# Reshaping a nanobody against 7,8-dihydroneopterin aldolase

The nanobody in this study covered a patch of 7,8-dihydroneopterin aldolase made of two helical stretches and their neighbouring loops, a surface mixing acidic side chains with exposed hydrophobic and aromatic ones. All structures and outcomes here were predicted computationally, and none was tested by experiment.

Target sequence: MNDKIFLEGMRFYGYHGVLEAENEIGQIFLVDIYLTLDLKDAGESDSVFETVNYADVYEDVKEIMEGTPVNLLEHLAEHIAKRINSHYNRVMETRVRITKENPPIPGHYKGVGIEITRVNQS

Starting nanobody: QVQLVESGGGLVQAGGSLRLSCAASGRGVSRYNMGWFRQAPGKERESVAAILSDGRYTHYADSVKGRFTISRDNSKNTVYLQMNSLKPEDTAVYYCAAARDNGVHKPEYIHYWGQGTQVTVSS

Structure prediction before any mutation:
């Protein structure tokens, strides 16, 4: 299955990280989400009841990203994937990418981040 | 954890009306899609009506269209089923259901069920 719903470029201000500067000053985190599911019935019927509402997914992500600070991007991503897989039974697989565009780390790059993929085993 | 408590069931004459209520409690209940299912003796549980969390989209089984109306009041975390022009065929246990998935009219997507309330329509 290759059909997807995606939310790209979501921006959240947060205080996650292991560095003191990250916890005190904060930074913007970029989140990209790709949900694998069958979109055929929604496409054929034009029925909102046959799909996942990406506005609901956004709010799920926001709650986690704007919640209590954590140390690792891996933890944030794991939490997001578990939340989405448990909320939306029709989602077969959730891919989560989290990026720090401007972390307080010396170097020249567009950003640093992680990406995970979690199959829904419900 | 979400809990659903139905009320308003009872005995009513054919052609009459009844209003069911489902009080929802728990974390984030206003973001749940809600629905009503029913099950008559010897039959499979079937969807009756569904309403999305924002209250703007509703779905009805063909057998109840024009007679039943689902609504919700998110300030009270309560969903209602107004049942008009009742028929003996509407006799069943009515269950409130909740899901985050928009497919709240399909039992495989339901996360939480109420315990049910009996509706009996006499001829």
């Amino acid at each position: 299955m290759n059909d997807k719903i995606f939310l790209e470029g979501m921006r959240f201000y947060g205080y996650h990280g292991v560095l003191e500067a990250e916890n005190e000053i904060g930074q913007i985190f970029l989140v990209d989400i790709y949900l694998t599911l069958d979109l055929k019935d929604a496409g054929e019927s034009d029925s909102v009841f046959e799909t996942v509402n990406y506005a609901d997914v956004y709010e799920d992500v926001k709650e986690i990203m704007e919640g209590t600070p954590v140390n690792l991007l891996e933890h944030l991503a794991e939490h997001i994937a578990k939340r989405i897989n448990s909320h939306y039974n029709r989602v077969m697989e959730t891919r989560v990418r989290i990026t720090k565009e401007n972390p307080p780390i010396p170097g020249h790059y567009k950003g640093v981040g992680i990406e995970i993929t979690r199959v829904n085993q419900s | 954890q979400v809990q659903l408590v139905e009320s308003g069931g009872g005995l009513v004459q054919a052609g009459g009306s009844l209003r069911l209520s489902c009080a929802a409690s728990g974390r984030g209940v206003s973001r749940y899609n809600m629905g009503w299912f029913r099950q008559a003796p010897g039959k499979e549980r079937e969807s009756v009506a569904a309403i999305l969390s924002d209250g703007r989209y509703t779905h009805y089984a063909d057998s109840v269209k024009g007679r039943f109306t689902i609504s919700r009041d998110n300030s009270k975390n309560t969903v209602y089923l107004q049942m008009n022009s009742l028929k003996p065929e509407d006799t069943a246990v009515y269950y409130c259901a909740a899901a985050r998935d928009n497919g709240v009219h399909k039992p495989e997507y339901i996360h939480y069920w109420g315990q049910g309330t009996q509706v009996t329509v006499s001829s």

On the target, one loop presented Val48, Phe49 and Glu50, a helix carried Asp56, Asp60 and Glu63, and Ser86 to Arg90 ran from another helix into a loop. The nanobody's CDR1 met the acidic helix, CDR2 rested on Val48 and Phe49, and CDR3 reached all three regions.

Numbering is sequential along each chain and follows no antibody scheme. Each step made replacements in the nanobody and was compared with the baseline, the best design up to that point.

## 1. Ser53Asn + Lys106Arg

The binder's Ser53, in CDR2, only grazed target Asp56, while Lys106 in CDR3 formed a salt bridge with target Glu50. The pair gave a predicted gain and became the baseline. The new Asn53 hydrogen-bonded to Asp56, and Arg106 kept the salt bridge. The amide's extra reach may have helped, though neither replacement was tested alone.

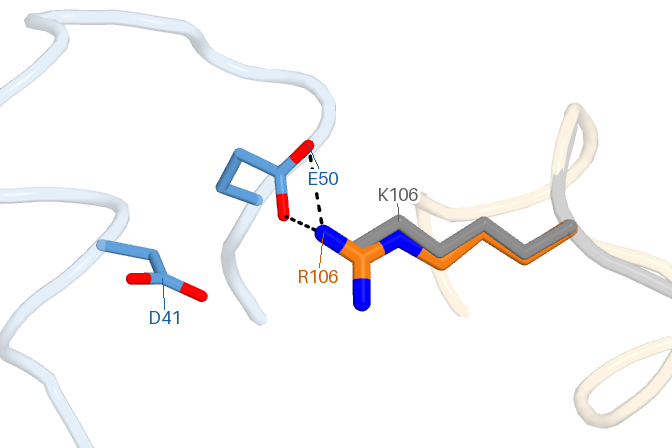
Lys106Arg beside target Asp41 and Glu50, with the old side chain in gray, the new one in orange and target residues in blue. In every panel, a dashed line is a polar contact in that particular model; the discussion ignores those that don't recur across predictions.

## 2. Asn102Arg + His111Asp

In CDR3, Asn102 hydrogen-bonded to the backbone of target Val48 and lay against Phe49; His111 bonded to the backbone of target Ser86 and leaned on His87. A large predicted loss followed, so the baseline stood. Arg102 packed against the target's Val48, Phe49 and Asn53 without the hydrogen bond, and Asp111 had no lasting contact. Losing backbone anchors on both sides of the site probably contributed.

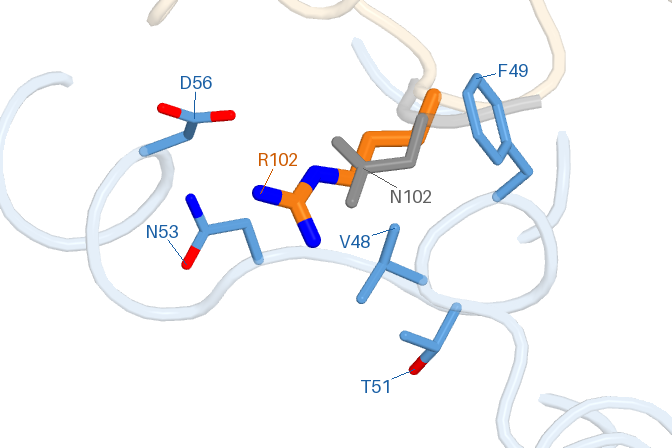
Asn102Arg with target Val48, Phe49, Thr51, Asn53 and Asp56.

## 3. His105Leu + Tyr109Asp

Also in CDR3, His105 touched target Phe49 and hydrogen-bonded to Glu50, and Tyr109 lay across target Asn89 and Arg90. The predicted loss was large, and both replacements were dropped. Leu105 still touched Phe49, but Asp109 hardly reached its partners, and the binder's Arg106 lost its bridge to Glu50. An acid near an arginine can look attractive, yet short aspartate may have been a poor substitute for a broad ring.

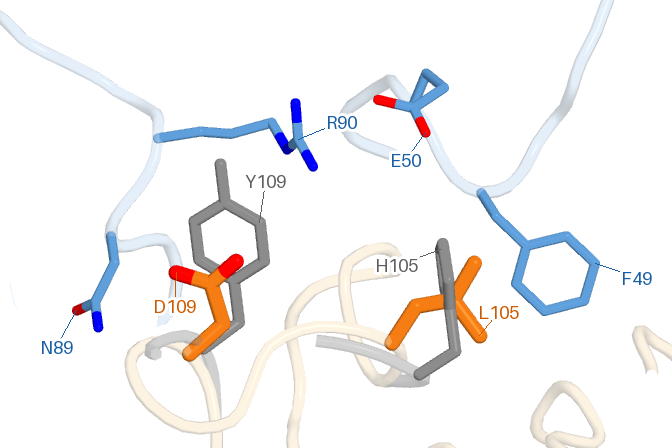
His105Leu + Tyr109Asp with target Phe49, Glu50, Asn89 and Arg90.

## 4. His111Asn

His111 still contacted target Ser86 and His87. Replacing it alone brought a predicted gain, which was carried forward. Asn111 hydrogen-bonded to the backbone of His87, while the binder's Arg100 gave up its hydrogen bonds to His87 and Tyr88. A compact neutral amide, able to donate a hydrogen bond as aspartate cannot, may suit this helix end.

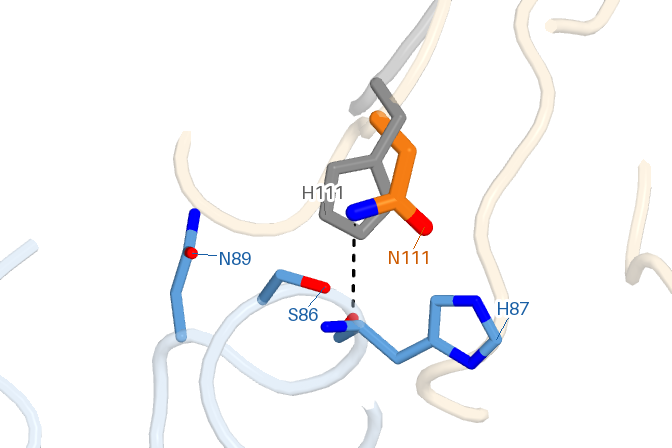
His111Asn with target Ser86, His87 and Asn89.

## 5. Tyr57Leu

Tyr57 in CDR2 covered target Val48 and Phe49. The prediction was essentially unchanged, and tyrosine stayed. Leu57 touched only Phe49, and the binder's Leu52 slipped off Val48. Hydrophobic contact with Phe49 seemed sufficient here, even without a ring.

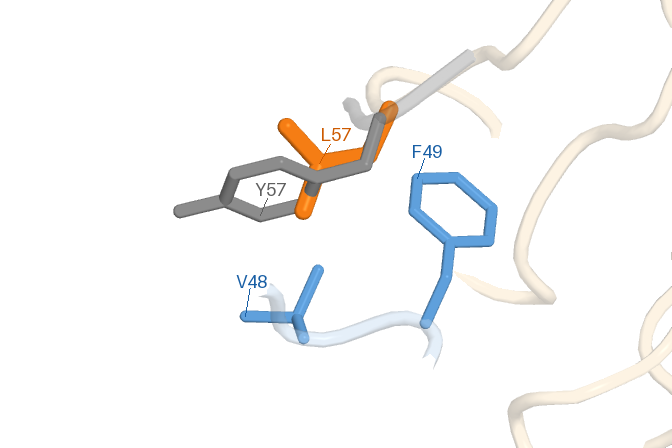
Tyr57Leu with target Val48 and Phe49.

## 6. His105Ile

In this baseline, His105 rested on target Phe49. Neither a gain nor a loss was predicted, so histidine remained. Ile105 packed on the same ring, although the binder's Gly103 lost its backbone hydrogen bond to Phe49. This tolerance for an aliphatic side chain suggested that Tyr109Asp had been the costlier part of step 3.

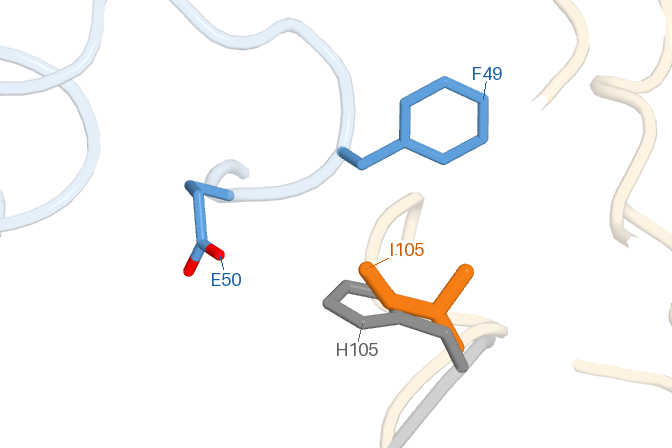
His105Ile with target Phe49 and Glu50.

## 7. Asp101Glu

Asp101 in CDR3 packed against target Arg90 and formed a salt bridge with it. Adding a single methylene caused a large predicted loss, and aspartate was retained. Glu101 kept the bridge, touched Tyr88 and bonded to the backbone of Asn89 and Arg90, but the binder's Asn102 lost its backbone hydrogen bond with target Thr51. The longer side chain may have displaced the loop, at a cost that extra contacts did not repay.

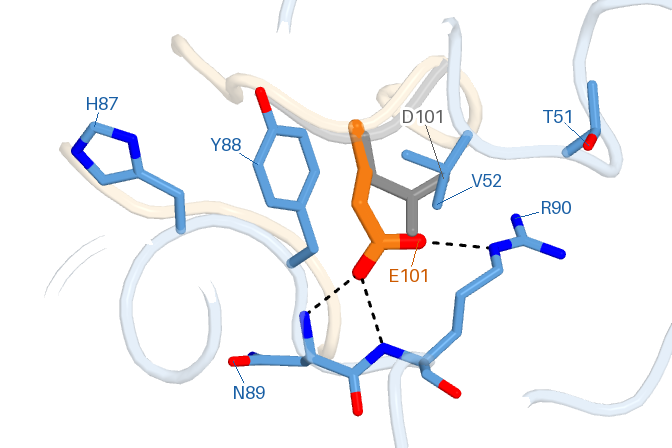
Asp101Glu with target Thr51, Val52, His87, Tyr88, Asn89 and Arg90.

## 8. Arg31Phe + Met34Thr

In CDR1, Arg31 lay against target Glu59 and made a salt bridge with Glu63, whereas Met34 had no stable target contact. Together the replacements yielded a predicted gain and formed the new baseline. Phe31 packed on target His87, and Thr34 stayed out of the interface. CDR3 added contacts too, including Arg100 against target Asp56. Ring packing may have outweighed an exposed salt bridge, but an indirect effect of Thr34 was also possible.

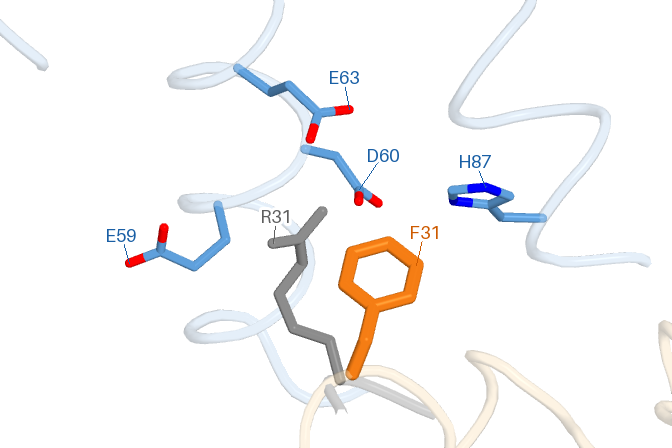
Arg31Phe with target Glu59, Asp60, Glu63 and His87.

## 9. Phe31Trp + Tyr109Phe

Phe31 sat on target His87, and Tyr109 on target Arg90. The design came out about level in the predictions and was not adopted. Trp31 shifted to Glu59 and Asp60, Phe109 covered Asn89 and Arg90, and the binder's Arg106 left target Asp41 and approached the like-charged Arg90. Both positions appeared to accept another aromatic residue, unless opposing effects cancelled.

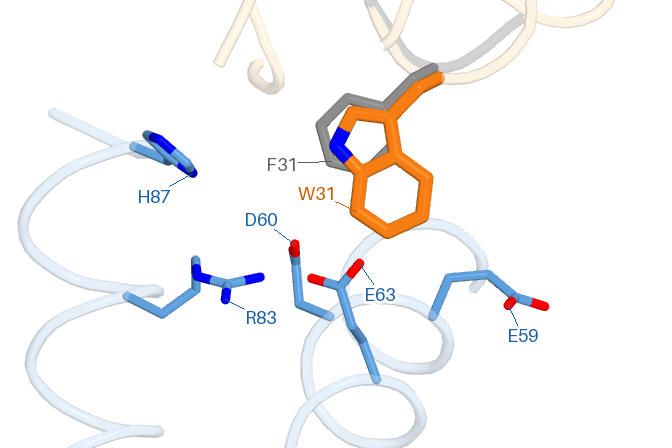
Phe31Trp with target Glu59, Asp60, Glu63, Arg83 and His87.

## 10. Phe31Leu + His105Trp

Phe31 contacted target His87, while His105 touched target Phe49 and hydrogen-bonded to Glu50. This combination showed a predicted loss and was set aside. Leu31 moved to Glu59, and Trp105 made no persistent contact. Tryptophan may have been too bulky for a place that accepted isoleucine, though removing the ring at 31 could also have mattered.

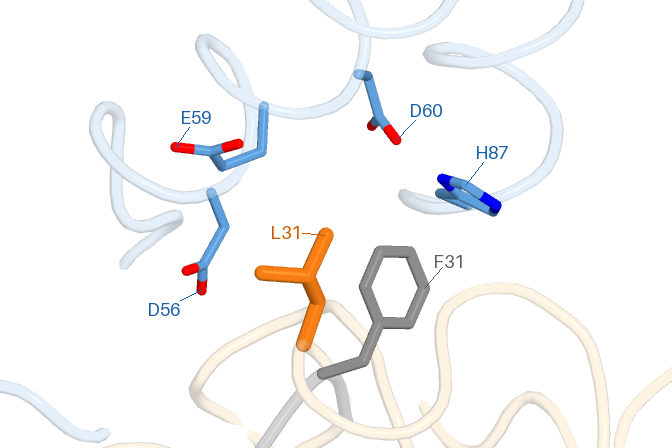
Phe31Leu with target Asp56, Glu59, Asp60 and His87.

## 11. Asn33Gly

Asn33 in CDR1 merely brushed target Asp56. Its replacement produced a large predicted loss, leaving the baseline in place. Gly33 had no steady contact, the binder's Phe31 moved off His87, and Arg100 stopped packing on Asp56. Asn33's own contact could hardly explain so much; it may have supported neighbouring loops that flexible glycine let shift.

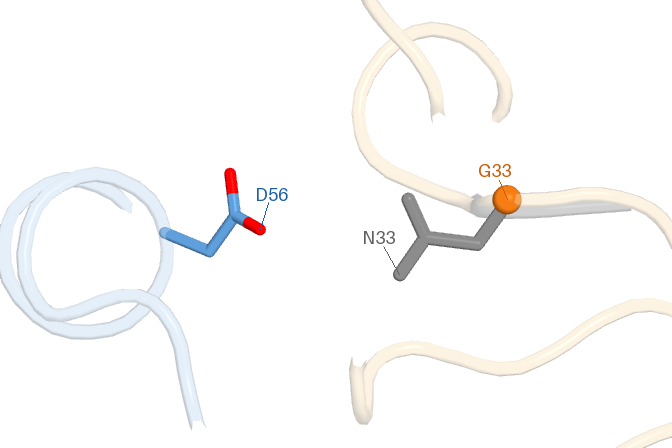
Asn33Gly with target Asp56.

## 12. Leu52Tyr + Asn111Gln

Leu52 in CDR2 nestled against target Val48 and Phe49, and Asn111 bonded to the backbone of target His87. The outcome was a large predicted loss, and neither was kept. Tyr52 left the hydrophobic pair to bond with the target's Asn53, while Gln111 bonded to the Ser86 backbone and touched His87. The backbone bond between binder Asn102 and target Thr51 also disappeared. Either larger side chain might have disturbed a close fit.

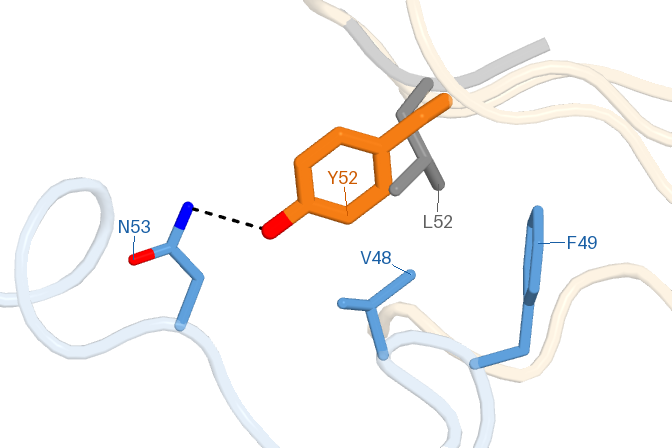
Leu52Tyr with target Val48, Phe49 and Asn53.

## 13. Ala50Gly + Tyr109Phe

Ala50 in CDR2 scarcely touched target Phe49, and Tyr109 packed on target Arg90. No appreciable change was predicted, so the baseline held. Gly50 remained at the margin, and Phe109 again covered Asn89 and Arg90. As in step 9, the tyrosine hydroxyl seemed dispensable.

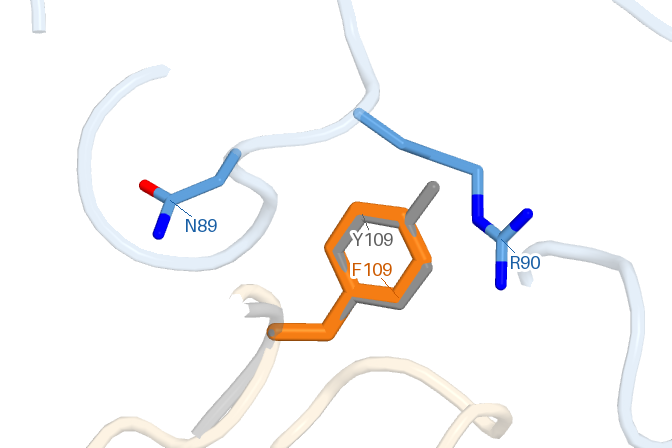
Tyr109Phe with target Asn89 and Arg90.

## 14. Phe31Leu + Asp101Gln

Phe31 rested on target His87; Asp101 touched target Tyr88 and was salt-bridged to Arg90. The pair was discarded after a large predicted loss. Leu31 found no stable partner. Gln101 kept the packing and bonded to Asn89, but lacked the salt bridge, and binder Asn102 again lost its backbone bond to Thr51. Since glutamate had also fared badly, length at 101 may have mattered along with charge, although Leu31's share was unresolved.

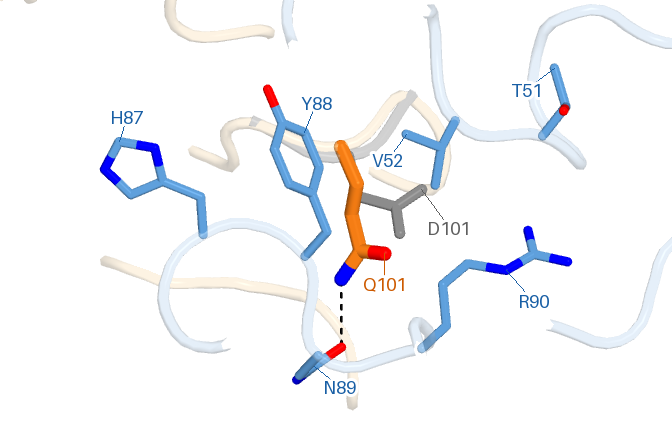
Asp101Gln with target Thr51, Val52, His87, Tyr88, Asn89 and Arg90.

## 15. Gly103Trp + Glu108Asn

These CDR3 residues worked through their backbones, Gly103 bonding to target Phe49 and Glu108 to target Asn89. A predicted loss resulted, and the baseline was unchanged. Asn108 preserved its bond. Trp103 contacted Glu50 and Arg90, but its backbone bond to Phe49 was gone, as was that of binder Asn102 to Thr51. Bulk at 103 may have pried the loop away, though it was not tested alone.

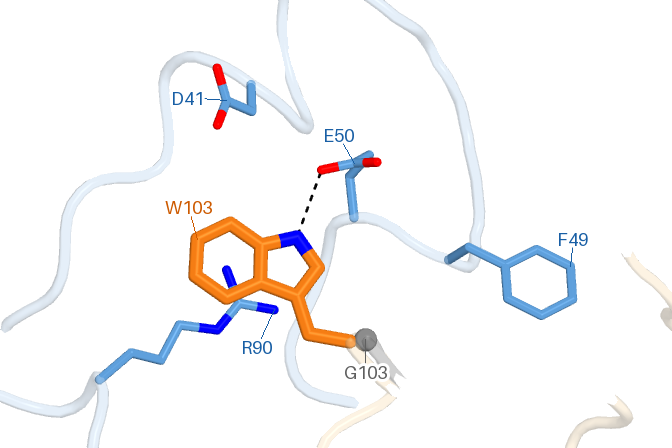
Gly103Trp with target Asp41, Phe49, Glu50 and Arg90.

## What the target asks of a binder

The best design came from step 8 and carried Arg31Phe + Met34Thr + Ser53Asn + Lys106Arg + His111Asn. It showed a large predicted gain over the start, with a confidently modelled interface.

Its sequence: QVQLVESGGGLVQAGGSLRLSCAASGRGVSFYNTGWFRQAPGKERESVAAILNDGRYTHYADSVKGRFTISRDNSKNTVYLQMNSLKPEDTAVYYCAAARDNGVHRPEYINYWGQGTQVTVSS

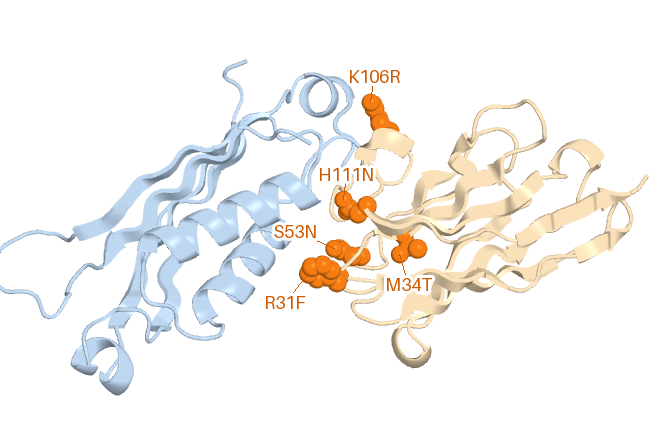
The whole final complex, with the target in pale blue, the binder in pale orange and side chains that differ from the start as orange spheres.

The predictions favored nonpolar cover for target Val48 and Phe49, supplied by binder Leu52 and Tyr57, with His59 and His105 also on Phe49. Leucine at 57 or isoleucine at 105 served about equally well. The target's acids were met by arginines (binder Arg27 at Glu63, Arg100 at Asp60, and Arg106 at Asp41 and Glu50) and by the binder's Asn53 at Asp56.

Around target His87 and Arg90, the favored binder residues were aromatics at 31 and 109, a short acid at 101 and asparagine at 111. Asn102 and Gly103 held CDR3 against the target backbone, and the Asn102 bond to Thr51 vanished in several of the predicted losses.

The clearest things to avoid were lengthening Asp101 and replacing Asn33 with glycine. Paired replacements also cautioned, less certainly, against bulky residues at 52, 102, 103 and 105, leucine at 31, aspartate at 109, and aspartate or glutamine at 111.